Student: The target is a DUF1905 domain-containing protein from Actinomycetota: MEHEFEFDAQLRLWDARKSDSWTFADLPTSVADEIADLAEGVARGFGSVRVEVTIGTSTWRTSIFPGATTYVLPVKAAVRRAQGVEAGDVARVRLGLVDV

The starting binder is this nanobody: EVQLVESGGGLVQAGGSLRLFCAASGFTLSIYTVAWLRQAPGKRREWVAYIIEDGFPGYADSVRDRFTISRDNAKNTVSLQMNSLKPEDTAIYFCAALNANSSSSGYGEENFQHWGQGTQVTVSS

A model of the two together, with the target as the first chain:
């Protein structure tokens, strides 16, 4: 059974005041709630969940992490360069749970 | 002979600072998530901080504004800067490493592949 989600998200800086700040996307809260329910009982430690993510032509595996109000998805520089996106842009995100 | 070794523990007065280091030998930390955990006397071991291979850090609420985790891939180390220490921070601190690409179950303790022996931090009042 495949658990896959698709949504638009605005990319933003984690902390605009820091030179090492990350770019990330917030998951819509409805998507995050579904993921939290599906990951219950298998996710341990930090509360993170492993995912496979597609933006444009880039597909990679990573984790989403609990943020203040929803899960956050870090979007690494290599993907941003390949897809021509940066903080402030809206990206179409396809996200599937790994081994849930 | 794969090893993680913690260092930098010791005795410090409340309000002081310590910097812990986690050094790997026999494997390369750059592709691992590294976490610090701590265990106080009579308590269960608890997560303190983590840093993923991409450098994104996370913290337990009790330490979020006081501790900073960082990664130095050139030195094959992860460090934990601990500021504004409190007696409640007294514990044995462990570092642990997980190659997240090899685990399907997330970040549970049972999924961490390499563990250090621990380093004692004692904060006196």
């Amino acid at each position: 059974m495949e658990h896959e989600f698709e949504f638009d998200a605005q990319l933003r800086l984690w902390d605009a005041r820091k030179s090492d700040s990350w770019t990330f996307a917030d998951l819509p809260t409805s998507v995050a709630d579904e993921i939290a329910d599906l990951a219950e009982g298998v996710a341990r430690g930090f509360g993170s969940v492993r995912v496979e993510v597609t933006i444009g032509t880039s597909t990679w595996r990573t984790s989403i992490f609990p943020g203040a109000t929803t899960y956050v998805l870090p979007v690494k520089a290599a993907v941003r360069r390949a897809q021509g996106v940066e903080a402030g842009d809206v990206a179409r995100v396809r996200l599937g749970l790994v081994d849930v | 002979e794969v090893q993680l070794v913690e260092s930098g523990g010791g005795l410090v007065q409340a309000g002081g600072s310590l910097r812990l280091f986690c050094a790997a030998s026999g494997f390369t930390l750059s592709i691992y998530t590294v976490a610090w955990l701590r265990q106080a006397p009579g308590k269960r071991r608890e997560w303190v901080a983590y840093i993923i291979e991409d450098g994104f850090p996370g913290y337990a609420d009790s330490v979020r504004d006081r501790f900073t985790i960082s990664r130095d891939n050139a030195k094959n180390t992860v460090s934990l800067q601990m500021n504004s220490l409190k007696p409640e921070d007294t514990a044995i601190y462990f570092c642990a490493a997980l190659n997240a690409n090899s685990s399907s179950s997330g970040y549970g303790e049972e999924n961490f592949q390499h563990w250090g022996q621990g380093t004692q931090v004692t904060v006196s009042s």

How does it sit on the target?

Tutor: It has no well-defined placement, so its contacts cannot be assigned. All the structures and effects we discuss are a model's predictions, plausible but untested by experiment. Numbering runs sequentially along each chain, without an antibody scheme.

Student: The first step is E53D, in the binder's CDR2. What does a shorter acid do?

Tutor: Predicted binding is about the same, and the starting design remains the current lead. The charge is preserved, and the placement stays uncertain.

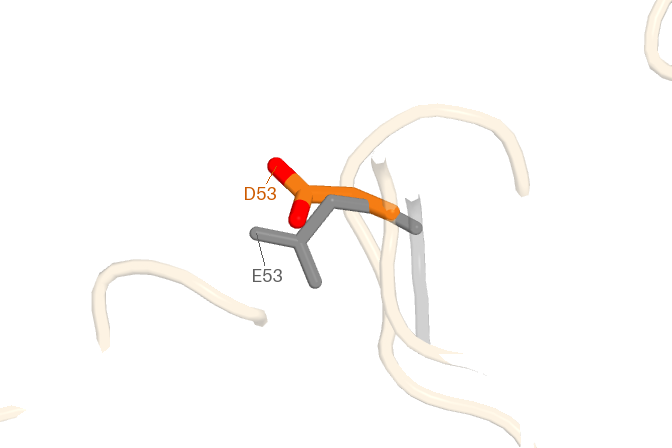
E53D, with no target residue near enough to draw; close-ups show the old side chain in gray, the new one in orange and target residues in blue. Here and below, any dashes link polar atoms that lie close in one sampled model; the text counts only contacts that most of the models share.

Student: What about E110W, replacing a CDR3 acid that has no known partner?

Tutor: It scores below the starting design. The charge may be useful or the bulky ring unwelcome, but without a reliable pose we cannot tell.

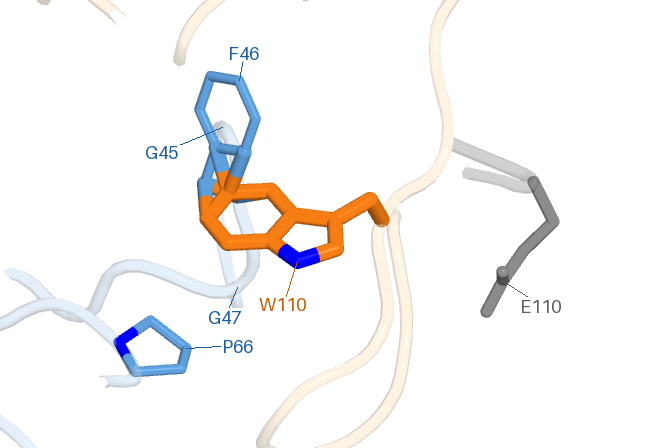
E110W with the target's G45, F46, G47 and P66, the old binder laid onto the new pose.

Student: Y107W enlarges a CDR3 aromatic, also without assigned contacts. How does it fare?

Tutor: Predicted affinity falls. The nanobody still has no clear position, so contacts offer no explanation.

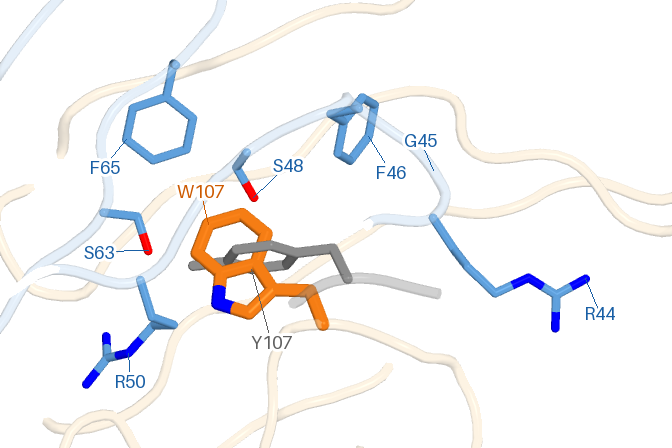
Y107W with the target's G45, F46, R50 and F65.

Student: And Y50V, swapping a CDR2 tyrosine with no known partner for a small branched residue?

Tutor: Predicted binding is stronger, and this becomes the current lead. A defined pose appears, with the binder's V50 against the target's F46, and both CDR2 and CDR3 engaged. Valine keeps a nonpolar surface while freeing space, which may help the loops settle in this particular sequence.

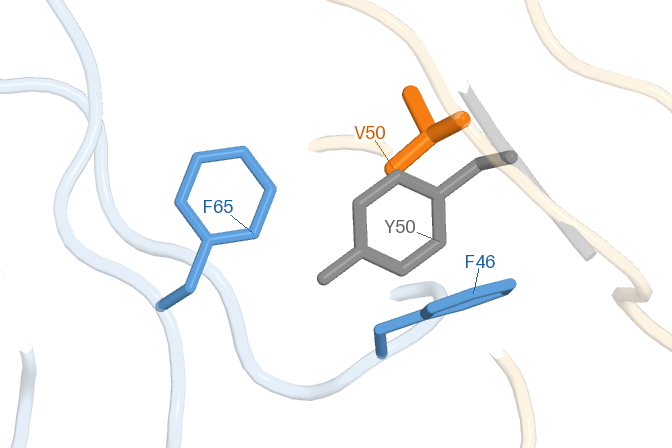
Y50V with the target's F46 and F65.

Student: From there, what does V50Y+S105G+Y107F do?

Tutor: In the current lead, V50 touches the target's F46, and S105 makes a backbone-to-backbone hydrogen bond with the target's R50. The binder's Y107 lies against the target's S48, R50 and S63, hydrogen bonding to S63. The variant is expected to be a weaker binder, and its pose is uncertain. Removing the hydroxyl at 107 could contribute, but these substitutions cannot be judged separately here.

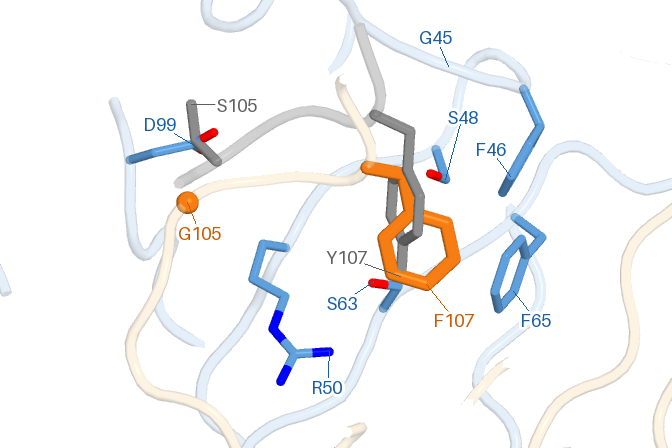
Y107F and S105G with the target's S48, R50, S63 and D99.

Student: What about F56W in CDR2?

Tutor: The binder's F56 nestles among the target's W14, W22, F65, V72 and P74, a hydrophobic patch rich in rings. With tryptophan, predicted affinity falls sharply and no reliable placement remains. The patch probably fits a phenyl ring too closely to accept the larger indole.

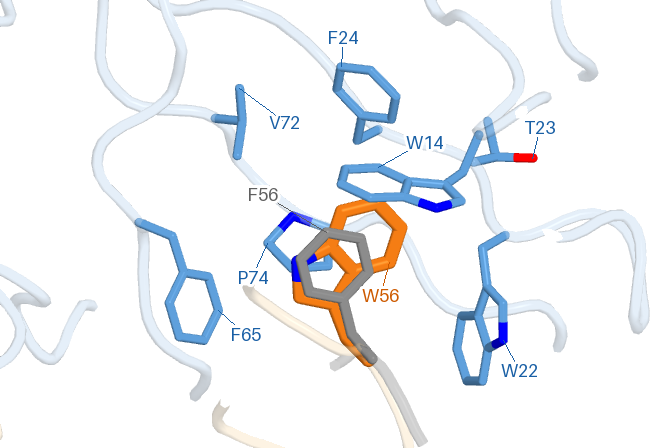
F56W with the target's W14, W22, F65, V72 and P74.

Student: How does V50Y+E53D+Y107F compare?

Tutor: The binder's V50 meets the target's F46, its Y107 bonds to the target's S63, and its E53 has no consistent partner. This combination scores below the current lead and cannot be placed with confidence. It shares V50Y+Y107F with the earlier triple, suggesting that the pair does not hold the interface together in either setting.

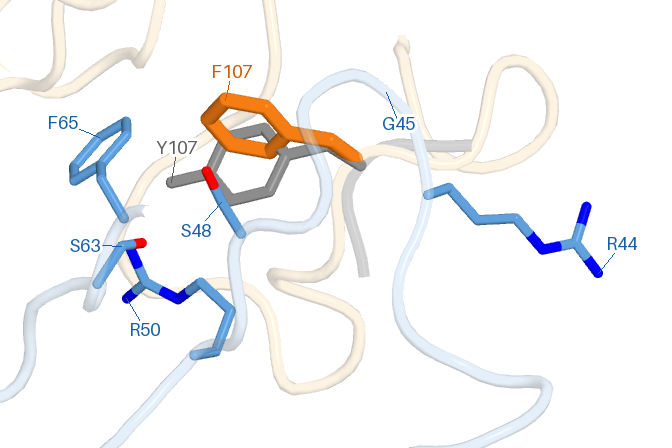
Y107F with the target's S48, R50, S63 and F65, the variant laid onto the earlier pose.

Student: G55F+F56V+P57V rewrites a stretch of CDR2. What happens?

Tutor: The binder's F56 occupies the hydrophobic patch, while its G55 grazes the target's W22 and its P57 rests on that same ring. Predicted binding is much weaker, with no settled pose. The loop gives up a flexible glycine, an aromatic ring and a rigid proline together, and any of those losses could matter.

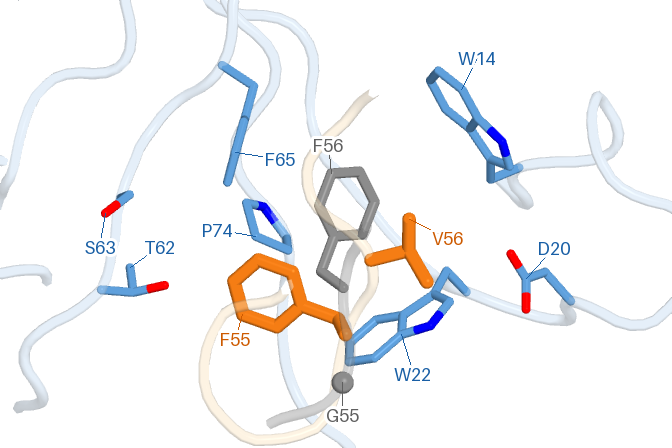
F56V and G55F with the target's W14, W22, F65 and P74, the variant laid onto the earlier pose.

Student: And I52N+G58L+S103R?

Tutor: The binder's I52 leans on the target's F65, which its G58 just brushes, and its S103 skims the target's V98 and D99. Predicted affinity decreases, and the placement becomes unclear. A polar asparagine may be a poor partner for an aromatic ring, though the added bulk elsewhere could equally be responsible.

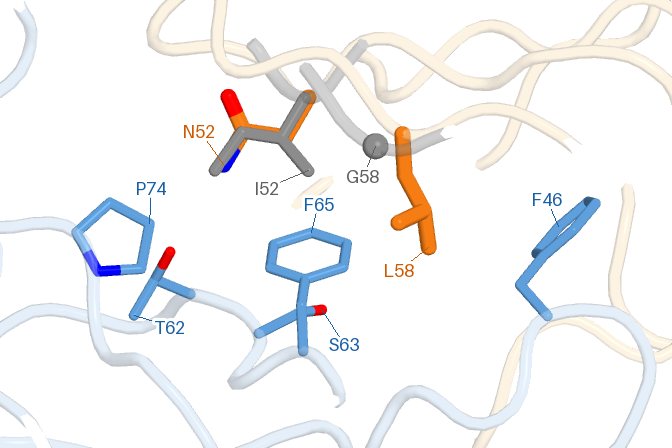
I52N and G58L with the target's F46, F65 and P74.

Student: What does D54Y do?

Tutor: The binder's D54 sits against the target's K76. The tyrosine variant scores below the current lead and lacks a dependable pose. A small acid plausibly suits the neighborhood of a positive lysine better than a large neutral ring does.

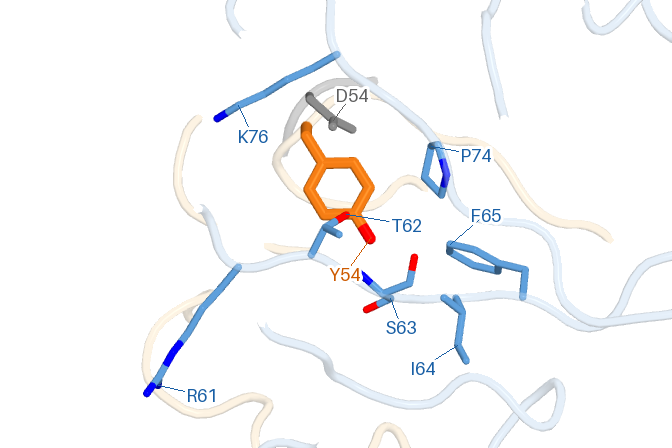
D54Y with the target's F65, P74 and K76, the variant laid onto the earlier pose.

Student: The current lead still carries only Y50V. What about T33D+V50Y+Y107F?

Tutor: The binder's T33, in CDR1, has no lasting contact. Its V50 touches the target's F46, and its Y107 the target's S48, R50 and S63. Predicted affinity rises, and all three substitutions enter the current lead, restoring the original tyrosine at 50.

The new D33 forms a salt bridge with the target's R50. The binder's Y50 and F107 both press against the target's F46 and F65, and F107 also meets the target's G45, with a hydrogen bond between their backbones. The binder's I52 gains contact with the target's P74. Since V50Y+Y107F scores lower in its other combinations, the salt bridge may be what supports this aromatic cluster.

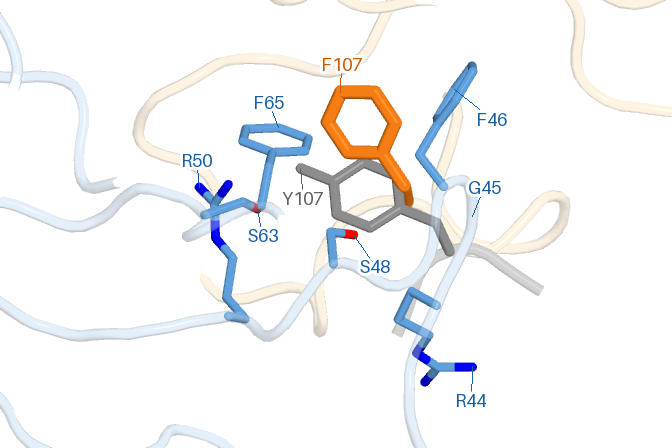
Y107F with the target's G45, F46, R50 and F65.

Student: How does S105D fare on that background?

Tutor: The binder's S105 now hydrogen bonds to the target's R44 and D99. With aspartate, predicted binding is far weaker. The new carboxylate lies close to the target's D99, so repulsion between like charges is the likely cause, despite the arginine nearby.

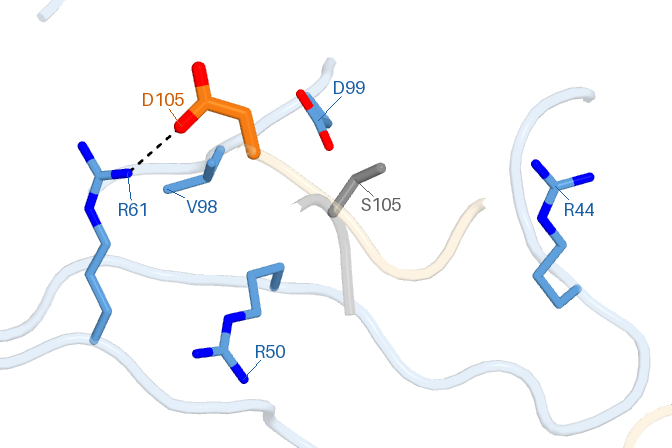
S105D with the target's R44, R50 and D99.

Student: And next door, G106T?

Tutor: The binder's G106 makes only glancing contact with the target's R50 and S63. The variant scores far below the current lead, and its position is unresolved. There may be no room for a side chain, or CDR3 may need backbone angles that glycine adopts most easily.

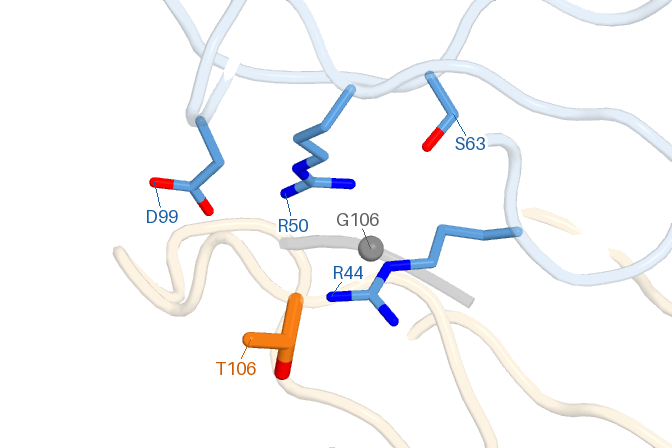
G106T with the target's R44, R50, S63 and D99, the variant laid onto the earlier pose.

Student: D54E keeps the charge and adds a methylene. What follows?

Tutor: In the current lead, D54 touches the target's K76, hydrogen bonds to the backbone of its A77 and forms a salt bridge with its R80. Predicted affinity decreases steeply, leaving no trustworthy pose. Charge alone seems insufficient: the longer side chain probably carries the carboxylate past the spot where these partners meet it.

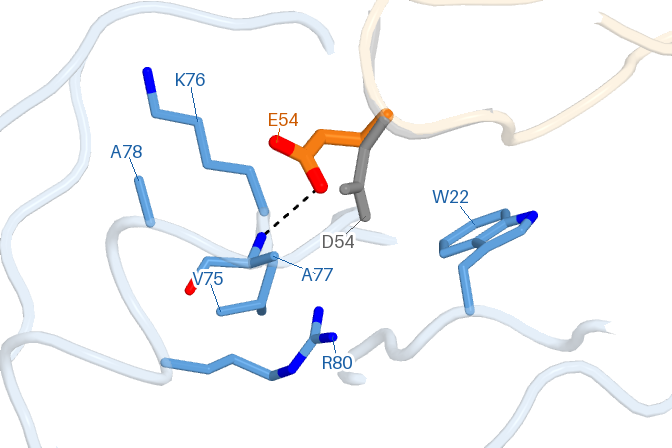
D54E with the target's K76, A77 and R80.

Student: What about its neighbor, with E53Y?

Tutor: The binder's E53 now has a salt bridge to the target's K76. The variant is expected to be a much weaker binder. Tyrosine still touches that lysine and hydrogen bonds to it, but the charge pairing is gone, and the binder's F107 loses both its packing and its backbone bond with the target's G45. The disturbance appears to spread from CDR2 to CDR3.

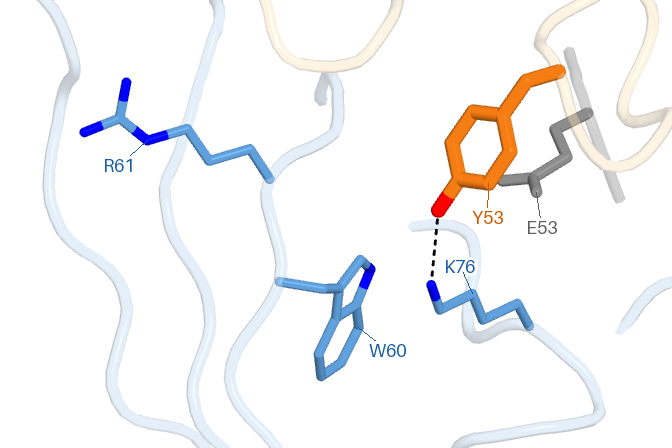
E53Y with the target's W60, R61 and K76.

Student: How about G55K?

Tutor: The binder's G55 lightly brushes the target's W22. Predicted binding is much weaker with lysine, and the complex has no clear arrangement. Glycine may permit the turn that presents the binder's F56, and a positive charge could also be unwelcome so near the target's K76 and R80.

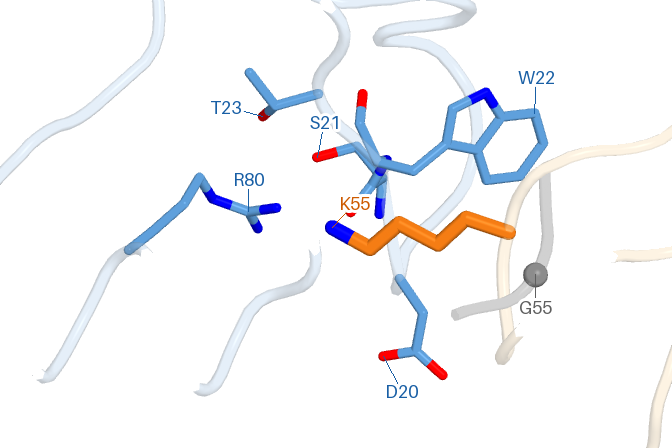
G55K with the target's D20, W22 and R80, the variant laid onto the earlier pose.

Student: What does S105G do by itself?

Tutor: It removes the serine that hydrogen bonds to the target's R44 and D99. Predicted affinity increases, and this becomes the current lead. The binder's G105 only grazes the target's R44, R50 and D99, so its contacts don't explain the gain, though glycine might let the loop relax.

This design differs from the earlier V50Y+S105G+Y107F variant only by T33D and scores above it, which supports a real contribution from the binder's D33 within the model.

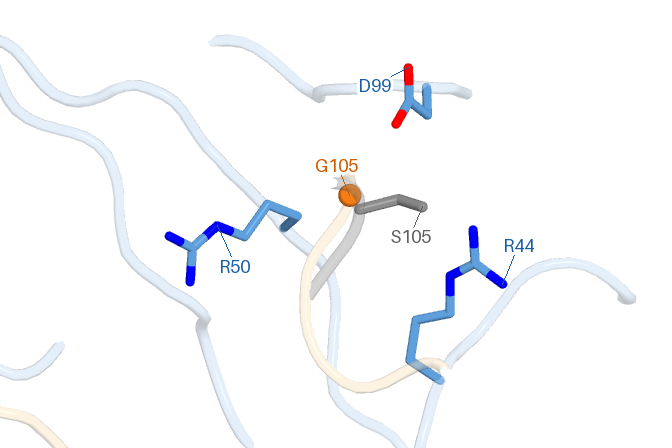
S105G with the target's R44, R50 and D99.

Student: With that glycine in place, what about S104D?

Tutor: The binder's S104 scarcely reaches the target's D99. Predicted affinity falls. The aspartate finds no stable partner, and the backbone hydrogen bond to the target's R50 passes from the binder's A100 to its S102. The loop may be shifting to keep the two acids apart.

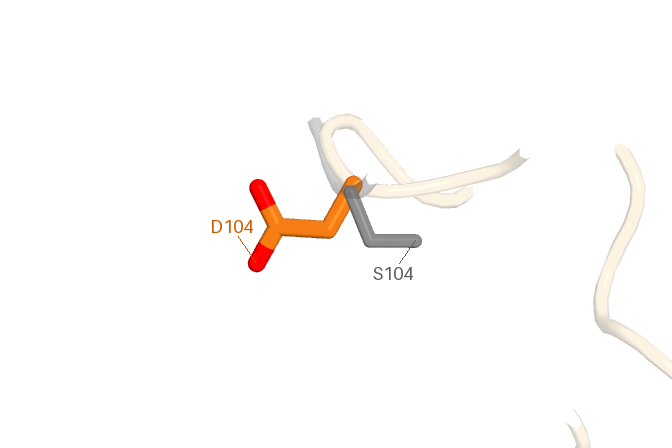
S104D, with no target residue near enough to draw.

Student: And G106K?

Tutor: The binder's G106 still just skims the target's R50 and S63. The lysine variant scores far below the current lead and has no convincing placement. Repulsion from that arginine is possible, but neutral threonine is also very costly, so losing glycine is the simpler explanation.

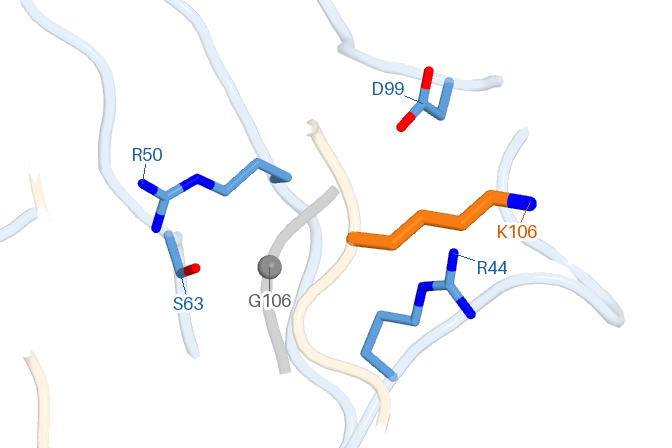
G106K with the target's R44, R50, S63 and D99, the variant laid onto the earlier pose.

Student: Which design comes out best overall?

Tutor: The one carrying T33D+S105G+Y107F relative to the start: EVQLVESGGGLVQAGGSLRLFCAASGFTLSIYDVAWLRQAPGKRREWVAYIIEDGFPGYADSVRDRFTISRDNAKNTVSLQMNSLKPEDTAIYFCAALNANSSSGGFGEENFQHWGQGTQVTVSS

Its predicted binding is far stronger than the starting design's, although confidence in the modelled interface is only moderate.

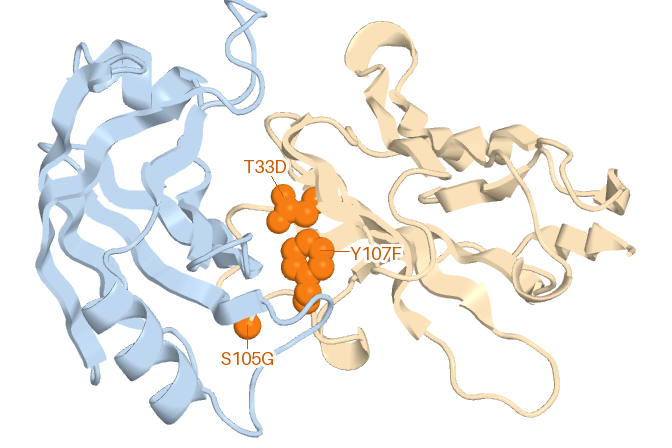
The whole final complex, with the target in pale blue, the binder in pale orange and side chains that differ from the start as orange spheres.

Student: So what does this target want from a binder?

Tutor: The predictions favor hydrophobic packing bordered by acids. The binder's Y50, F107 and framework W47 gather around the target's F46, with F107 also bonding to the backbone of the target's G45. The binder's I52 covers the target's F65 and P74. Its F56 fits against the target's W14, W22 and P74, with its P57 alongside, and phenylalanine is preferred to tryptophan at 56.

Around this core, the binder's D33, E53 and E110 pair with the target's R50, K76 and R44, respectively. Binder position 54 favors the short aspartate over both glutamate and tyrosine. Glycine is favored at binder positions 55, 105 and 106, probably for loop shape or clearance.

The predictions argue against enlarging those glycines, trading the CDR2 acids for aromatics, or putting an acid at binder position 104 or 105, near the target's D99. They also favor judging substitutions in context: the binder's Y50 and F107 together score well only in the designs that also carry D33.